Design review of a minibinder against a YopX domain protein

The starting design was an 82-residue helical minibinder, modelled against a YopX protein domain-containing protein from Paenibacillaceae. All structures here were predicted, and every verdict on binding was computed from them rather than measured.

Target sequence: MKREIKFRAWDSETKEMSYDFLSKNWLKVSIESPYVEIMQYTGVHDDTDEQAELYDGDIAEVEYEGQKHICKVQYCGSGYMFVADSLPDGYLWFSEFIEFDRKYCWAEGTKKLGNIYEHPHLLEVESK

Starting design: GPSGELTIDEFAEAMIRVVERLVEELEIEDEEEVEEAKEEIEEAKENGDEEAIFLTAAQLADDNSPDGLRIFLAVVAEVLSQ

A model of the two together, with the target as the first chain:
């Protein structure tokens, strides 16, 4: 199964996220801009009825060993991972969570909460 | 273009340079695949289809490495910064 290639763009001047910037007349300007960050769709959905699409830079609640962790979705040179200080090693690979059927691929036990650009405070979990 | 924005011809030319850089970075050996990607970019340019220009280069990278799209984005940034 061939995954869908798509991207989103964050503009730090306008504080707007765009999921359709590739189809707009300003594609060329956006990809040259030092204020625009382009993020890849991971190819993986969360495990909710909404089936939210997980992008690089998203923030997700991840169930691991009976506990829930607020994680950042981050690319490493060998794939995507969930990153959180509350995890024993600080991260877990997407491959540990992946389930799929004929239609789509999802990360079991996860729920998208937002992303690091629009919702940075989600990662400021109490540290006591 | 003259206002500092890329024309579609300049954008297509930049994406051809991206393709050439991807051949080096990903060690793509299938010359026919590379030539087909370049032809598709030229066709998209003739049709005024900027999205197709961009996604053709992205698809070439994705087809040739599990890291291809990450490398593609880095190469695009480098080519367009010149």
């Amino acid at each position: 199964m061939k995954r869908e290639i798509k991207f989103r763009a964050w503009d730090s001047e306008t504080k707007e996220m765009s999921y359709d910037f590739l189809s707009k007349n300003w594609l060329k300007v956006s990809i040259e801009s030092p204020y625009v960050e382009i993020m890849q769709y991971t190819g993986v959905h969360d495990d909710t009825d909404e089936q939210a699409e997980l992008y690089d830079g998203d923030i997700a609640e991840v169930e691991y060993e009976g506990q829930k962790h607020i994680c950042k979705v981050q690319y490493c040179g060998s794939g995507y991972m969930f990153v959180a200080d509350s995890l024993p090693d600080g991260y877990l690979w997407f491959s540990e969570f992946i389930e799929f059927d004929r239609k789509y691929c999802w990360a079991e036990g996860t729920k998208k909460l937002g992303n690091i650009y629009e919702h940075p405070h989600l990662l400021e979990v109490e540290s006591k | 273009g003259p206002s500092g924005e890329l024309t579609i011809d300049e954008f297509a030319e930049a994406m051809i340079r991206v393709v050439e850089r991807l051949v080096e970075e990903l060690e793509i050996e299938d010359e026919e695949e590379v030539e087909e990607a370049k032809e598709e970019i030229e066709e998209a340019k003739e049709n005024g289809d900027e999205e197709a220009i961009f996604l053709t280069a992205a698809q070439l990278a994705d087809d040739n490495s599990p890291d291809g799209l990450r490398i593609f984005l880095a190469v695009v940034a480098e080519v367009l910064s010149q």

The binder sat mainly on its third and fourth helices. Its Phe54, Leu55, Leu69, Phe72 and Leu73 covered a nonpolar patch formed by target Ile5, Phe7, Leu22, Ile31 and Ile38. Its Glu50, Asp62, Asp63 and Arg70 made salt bridges with target Lys28, Arg3, Lys2 and Asp56, respectively. Below, residues belong to the binder unless marked as the target's.

1. With valine in place of Gln59 and tryptophan in place of Phe72, predicted affinity declined relative to the starting design. In helix 3, the shorter valine only grazed target Ile5, where glutamine had packed. In helix 4, tryptophan kept the contact with target Phe7, but Leu6 and Phe11 lost contacts elsewhere. Either the lost reach or the added bulk could have been responsible.

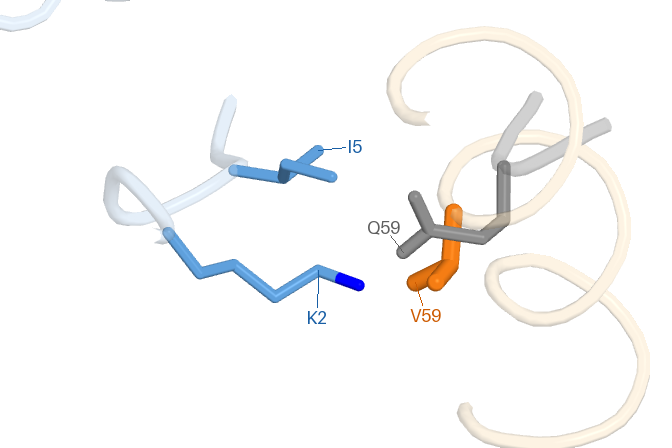
Valine in place of Gln59 near target Lys2 and Ile5, with the old side chain gray, the new one orange and target residues blue. Throughout, dashed lines are the polar contacts of just the one model drawn; the description keeps to bonds found in a majority of the models.

2. The binder carrying tyrosine in place of Glu50 and phenylalanine in place of Arg70 showed a gain in predicted affinity over the starting design. Position 50, in helix 3, traded its salt bridge with target Lys28 for packing against target Leu27. Position 70, in helix 4, lost its bridge to target Asp56 but stayed against target Tyr75. Aromatic packing may have been worth more than exposed charge pairs, and both mutations were carried forward.

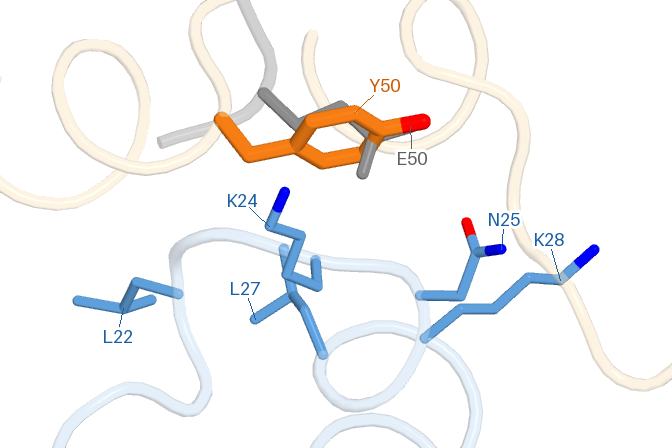
Tyrosine in place of Glu50, with target Asn25, Leu27 and Lys28.

3. The computed effect of aspartate in place of Pro66 and glutamate in place of Asp67 was strongly negative. In the loop before helix 4, position 66 lost its light touch on target Tyr75, and position 67 exchanged a hydrogen bond to that residue for glancing contacts. Removing proline may also have loosened the loop.

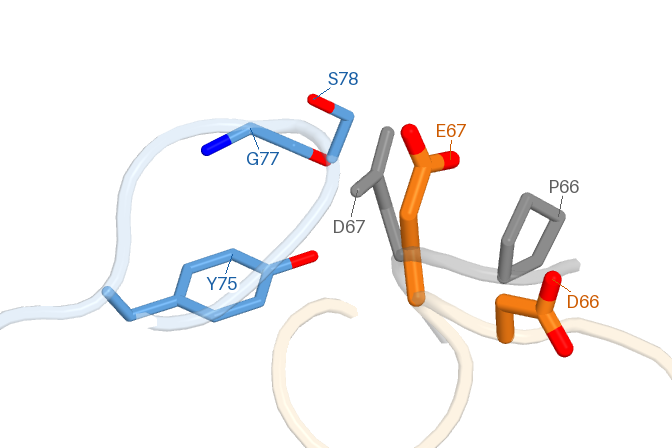
Aspartate in place of Pro66 and glutamate in place of Asp67, with target Tyr75, Gly77 and Ser78.

4. The variant with serine in place of Gly4 and aspartate in place of Asn47 was predicted to perform worse than the best design so far. Glycine, in the opening loop, had brushed target Lys28 and Glu32, whereas serine found no stable partner. Position 47, in helix 2, had none before or after. These small changes did little to explain the decline.

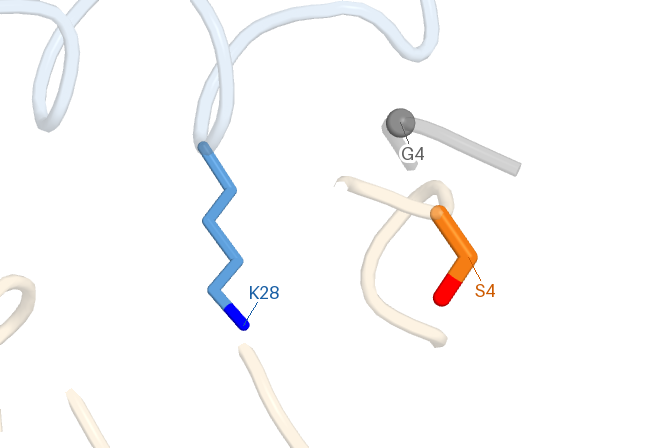
Serine in place of Gly4, with target Lys28.

5. With lysine in place of Glu5 and leucine in place of Phe54, modelled affinity fell far below that of the best design so far. From helix 3, phenylalanine had spanned target Phe7, Leu22 and Ile31, while leucine reached only target Leu22 and Leu27. The pose shifted, and position 5 moved from target Lys28 to Asn25. Losing the broad ring was a plausible cause, though the charge reversal could have contributed.

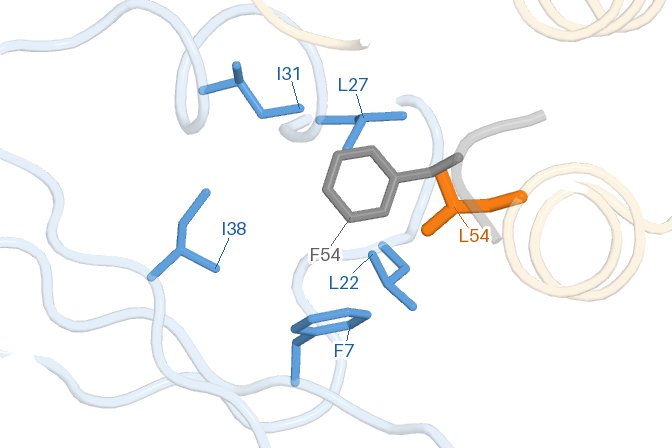
Leucine in place of Phe54, with target Phe7, Leu22, Leu27 and Ile31.

6. The binder carrying aspartate in place of Glu29 and phenylalanine in place of Leu60 showed essentially no change in predicted affinity. Neither the loop position 29 nor the helix 3 position 60 engaged the target steadily with either side chain. The mutations were not kept.

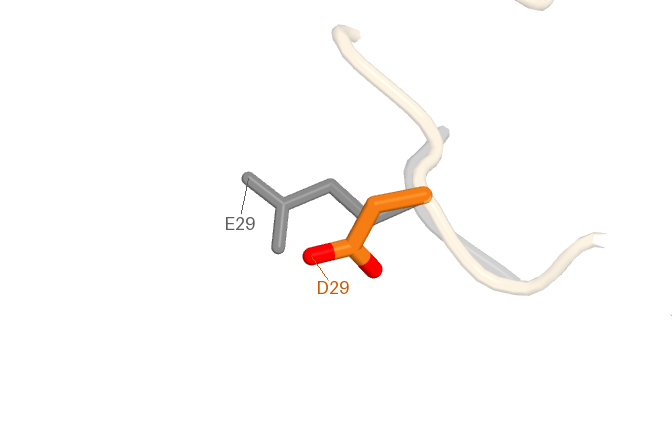
Aspartate in place of Glu29, with no target residue close enough to draw.

7. The predicted effect on binding of arginine in place of Glu51 and alanine in place of Pro66 was negative. Arginine still lay against target Leu22 from helix 3, but the backbone hydrogen bond between those positions disappeared. Alanine skimmed target Tyr75 much as proline had. Leu55 lost target Phe7, and new contacts elsewhere apparently did not compensate.

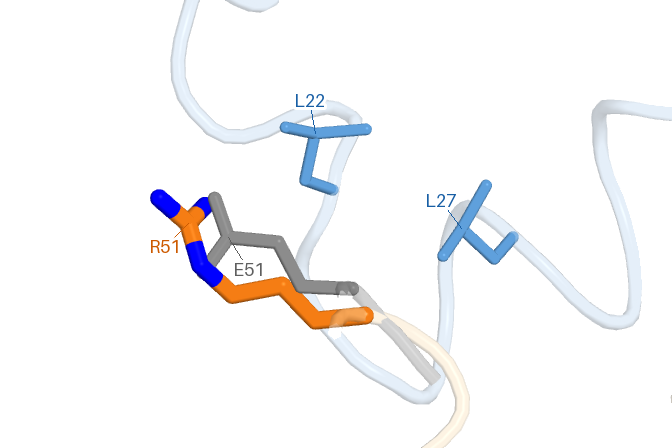
Arginine in place of Glu51, with target Leu22 and Leu27.

8. The variant with tryptophan in place of Glu5 and methionine in place of Leu73 performed far worse in silico than the best design so far. Tryptophan hardly reached target Lys28, against which glutamate had rested. Methionine kept leucine's partners, target Phe7 and Ile38. Its more flexible chain may have fitted less snugly, but the contacts did not account for so large a loss.

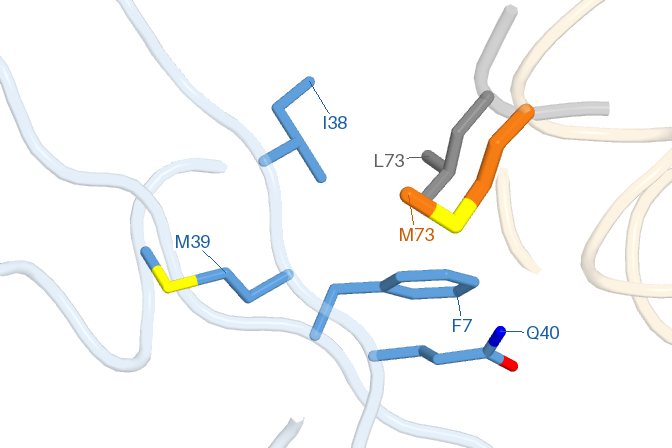
Methionine in place of Leu73, with target Phe7, Ile38 and Gln40.

9. With phenylalanine in place of Ser3 and methionine in place of Leu6, computed affinity declined relative to the best design so far. In the opening loop, the new ring gained only a faint contact with target Val29, and position 6 moved from target Glu32 to Lys28. The binder shifted and both Phe11 and Phe54 left target Ile31, which may have outweighed the contacts gained.

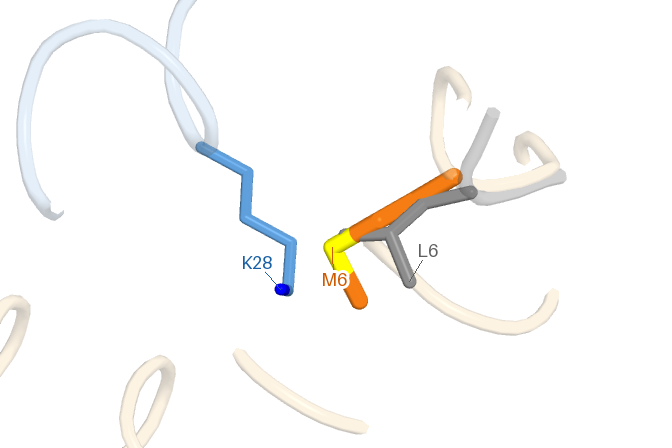
Methionine in place of Leu6 near target Lys28, with the old binder laid onto the new pose.

10. The binder carrying leucine in place of Ala58 and glutamine in place of Leu69 showed a large loss of predicted affinity. Ala58, in helix 3, had sat against target Phe7, and Leu69, in helix 4, against target Arg3 and Ile5. The variant could not be placed reliably, so crowding at 58 and misplaced polarity at 69 remained conjectures.

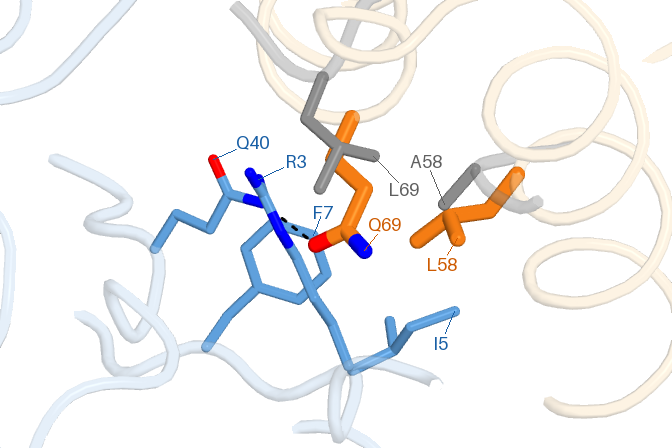
Leucine in place of Ala58 and glutamine in place of Leu69, with target Arg3, Ile5, Phe7 and Gln40.

11. The modelled effect on binding of serine in place of both Thr56 and Ala77 was positive. These positions, in helices 3 and 4, made no lasting target contact before or after, but Tyr50 gained packing against target Asn25 and Trp26. Any benefit was presumably indirect, perhaps through a small adjustment of the helices. Both serines were carried forward.

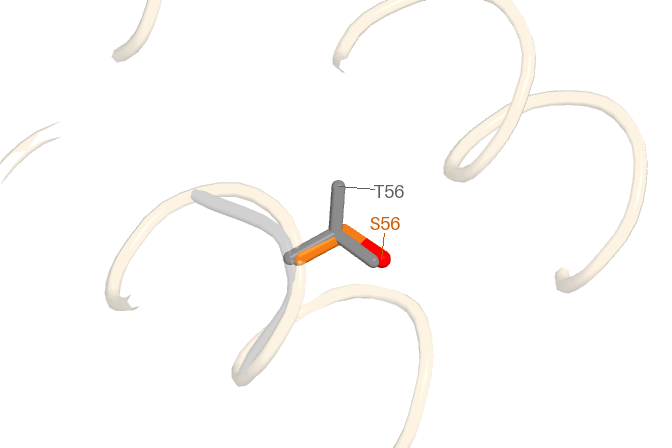
Serine in place of Thr56, with no target residue close enough to draw.

12. Aspartate in place of Pro66 and glutamate in place of Asp67, now on the serine-bearing design, were predicted to perform far worse than the best design so far. Asp67 had hydrogen-bonded to target Tyr75 and the backbone of target Ser78, whereas glutamate only leaned on target Tyr75 and Gly77. Asp66 gained a backbone hydrogen bond to target Tyr75, but the binder moved and Tyr50 lost the contacts acquired in round 11.

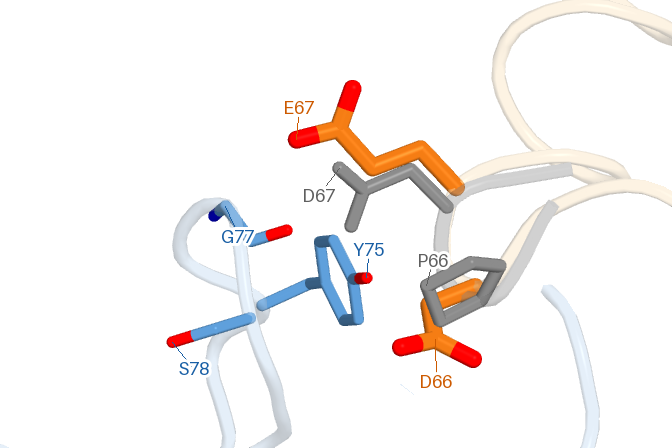
Aspartate in place of Pro66 and glutamate in place of Asp67, beside target Tyr75, Gly77 and Ser78.

13. With serine in place of Gly4 and glutamate in place of Asp67, predicted affinity dropped steeply relative to the best design so far. Position 4 stayed in marginal contact, while position 67 again gave up its hydrogen bonds for packing on target Tyr75. The pose changed, parting Asp49 from target Lys24 and Tyr50 from target Trp26. Keeping Pro66 was thus no guarantee against a loss.

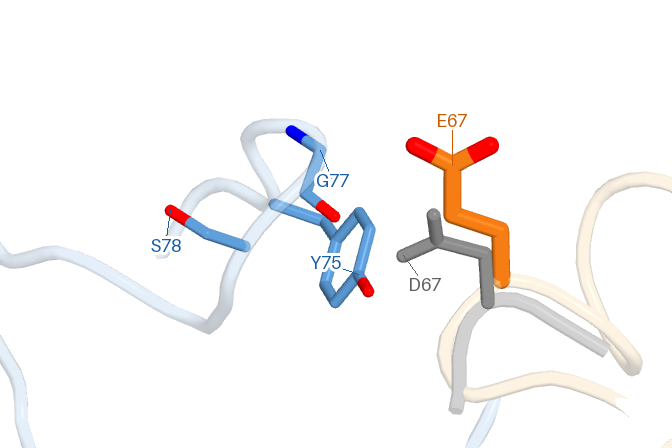
Glutamate in place of Asp67, with target Tyr75, Gly77 and Ser78.

14. The binder carrying asparagine in place of Phe11 and glutamate in place of Asp67 showed a gain in predicted affinity over the best design so far. In helix 1, phenylalanine had packed against target Leu27 and Ile31, whereas asparagine hydrogen-bonded to target Asn25. The binder resettled, the Leu6 backbone also bonded to target Asn25, and Tyr50 left target Trp26 and Leu27. Glu67 lay on target Tyr75 as in the previous two rounds, which suggested that Asn11, alone or together with it, made the difference. Both mutations were carried forward.

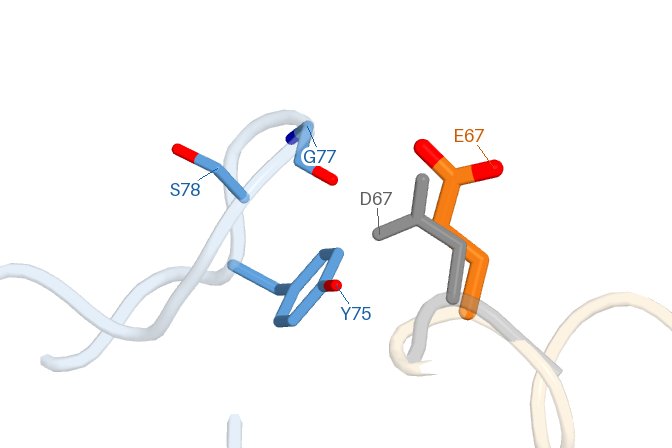
Glutamate in place of Asp67, beside target Tyr75, Gly77 and Ser78.

15. The computed effect on binding of methionine in place of Glu5 and tyrosine in place of Leu55 was negative. Methionine settled against target Asn25, which glutamate had only brushed. In helix 3, tyrosine kept target Ile5 and Phe7 and added target Lys6 and Leu22, but Ala58 lost target Phe7. The larger ring may have widened its own contact at the expense of close fit nearby.

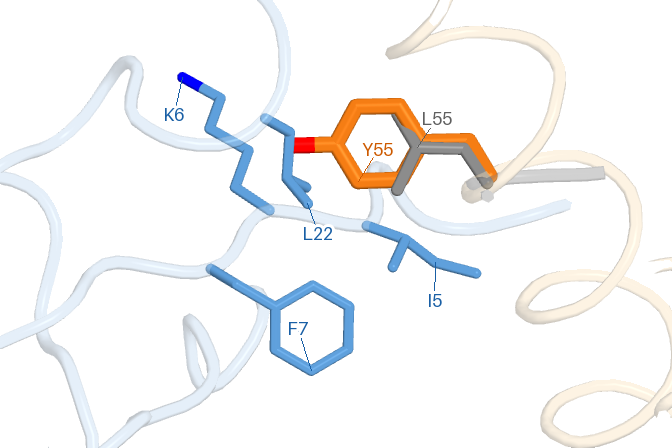
Tyrosine in place of Leu55, with target Ile5, Lys6, Phe7 and Leu22.

16. The variant with aspartate in place of Asn11 and phenylalanine in place of Leu73 performed far worse in the model than the best design so far. Aspartate lost the hydrogen bond to target Asn25. Phenylalanine added target Ile31 to leucine's partners, but its helix 4 neighbours Phe70 and Phe72 lost target Gln40 and Phe7, respectively, and Pro66 lost its backbone bond to target Tyr75. Either the missing amide or a ring wedging the helix away could have explained this.

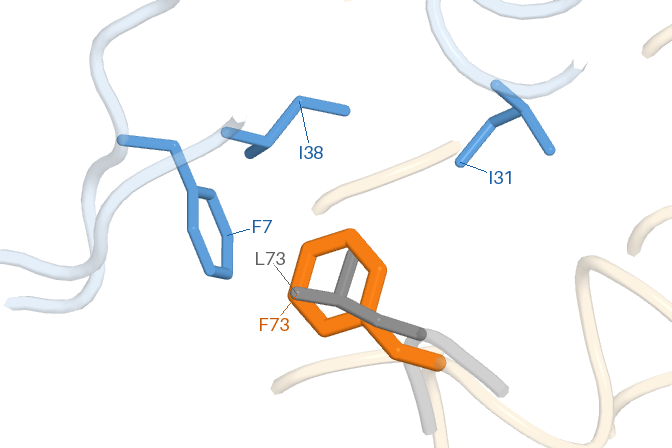
Phenylalanine in place of Leu73, with target Phe7, Ile31 and Ile38.

17. With leucine in place of Ala58 and aspartate in place of Glu67, predicted affinity declined sharply relative to the best design so far. Alanine had rested on target Phe7 and glutamate on target Tyr75, but the variant yielded no trustworthy pose. Since aspartate had served in earlier designs and round 10 had ended similarly, the bulk of Leu58 was the likelier cause.

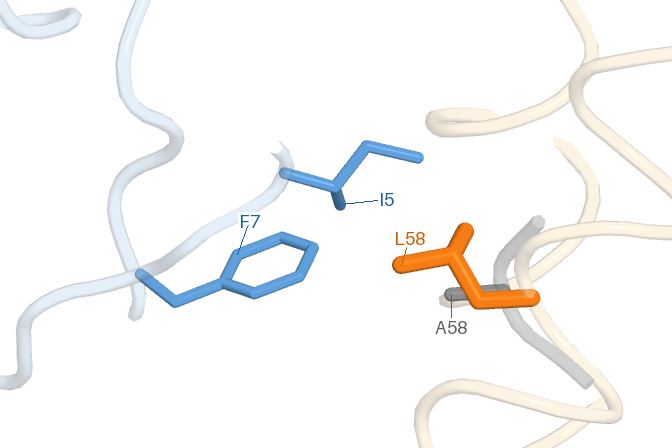
Leucine in place of Ala58, with target Ile5 and Phe7.

18. The binder carrying arginine in place of Phe54 and lysine in place of Leu80 showed a large loss of computed affinity. Phe54 had covered target Phe7, Leu22 and Leu27, and Leu80, in helix 4, had met target Leu27 and Ile31. No dependable pose emerged, plausibly because burying charges against this nonpolar surface was too costly.

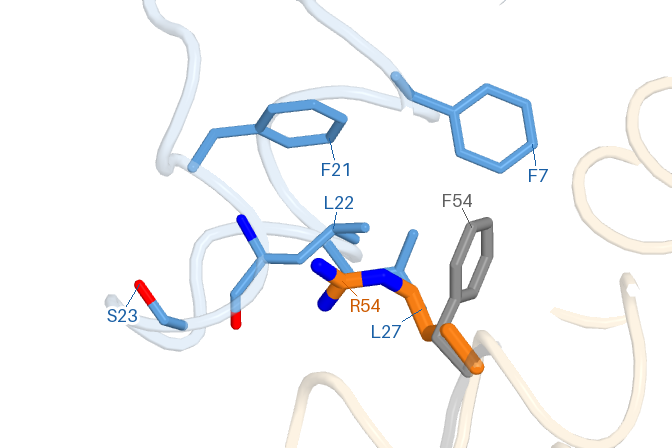
Arginine in place of Phe54 near target Phe7, Leu22 and Leu27, with the variant laid onto the earlier design's pose.

The best design overall came from round 14 and was predicted to bind far better than the start, with a confidently modelled interface. Its mutations gave it Asn11, Tyr50, Ser56, Glu67, Phe70 and Ser77.

Final design: GPSGELTIDENAEAMIRVVERLVEELEIEDEEEVEEAKEEIEEAKENGDYEAIFLSAAQLADDNSPEGLFIFLAVVSEVLSQ

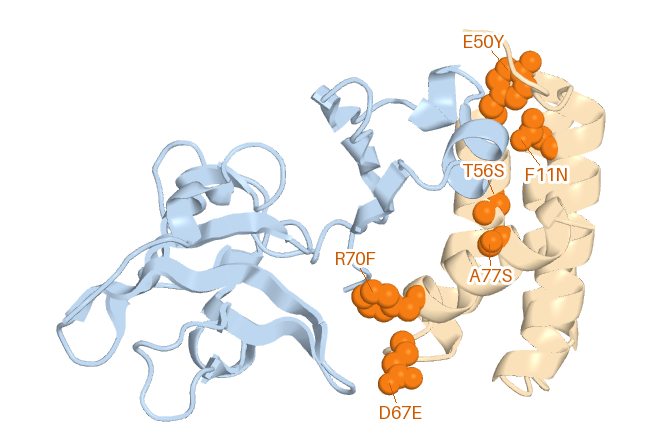
The final complex, with the target pale blue, the binder pale orange and side chains that differ from the start as orange spheres.

The predictions favored a close-fitting nonpolar face over target Ile5, Phe7, Leu22, Leu27, Ile31 and Ile38. It was carried by phenylalanine at 54 and 72, leucine at 55, 69, 73 and 80, and a small alanine at 58. Around it, they favored aromatic residues at 50 and 70 and a neutral amide at 11 to bond with target Asn25. Asp62 and Asp63, never varied, paired with target Arg3 and Lys2. Near target Tyr75, the favored designs kept Pro66, and glutamate at 67 came out ahead only alongside Asn11.

The predictions argued against charges at 54 and 80, a smaller residue at 54, polarity at 69, added bulk at 55, 58, 72 or 73, and replacing the proline. No variant that altered positions 3 to 6 helped either. Because the mutations came in pairs, each of these preferences remained an inference.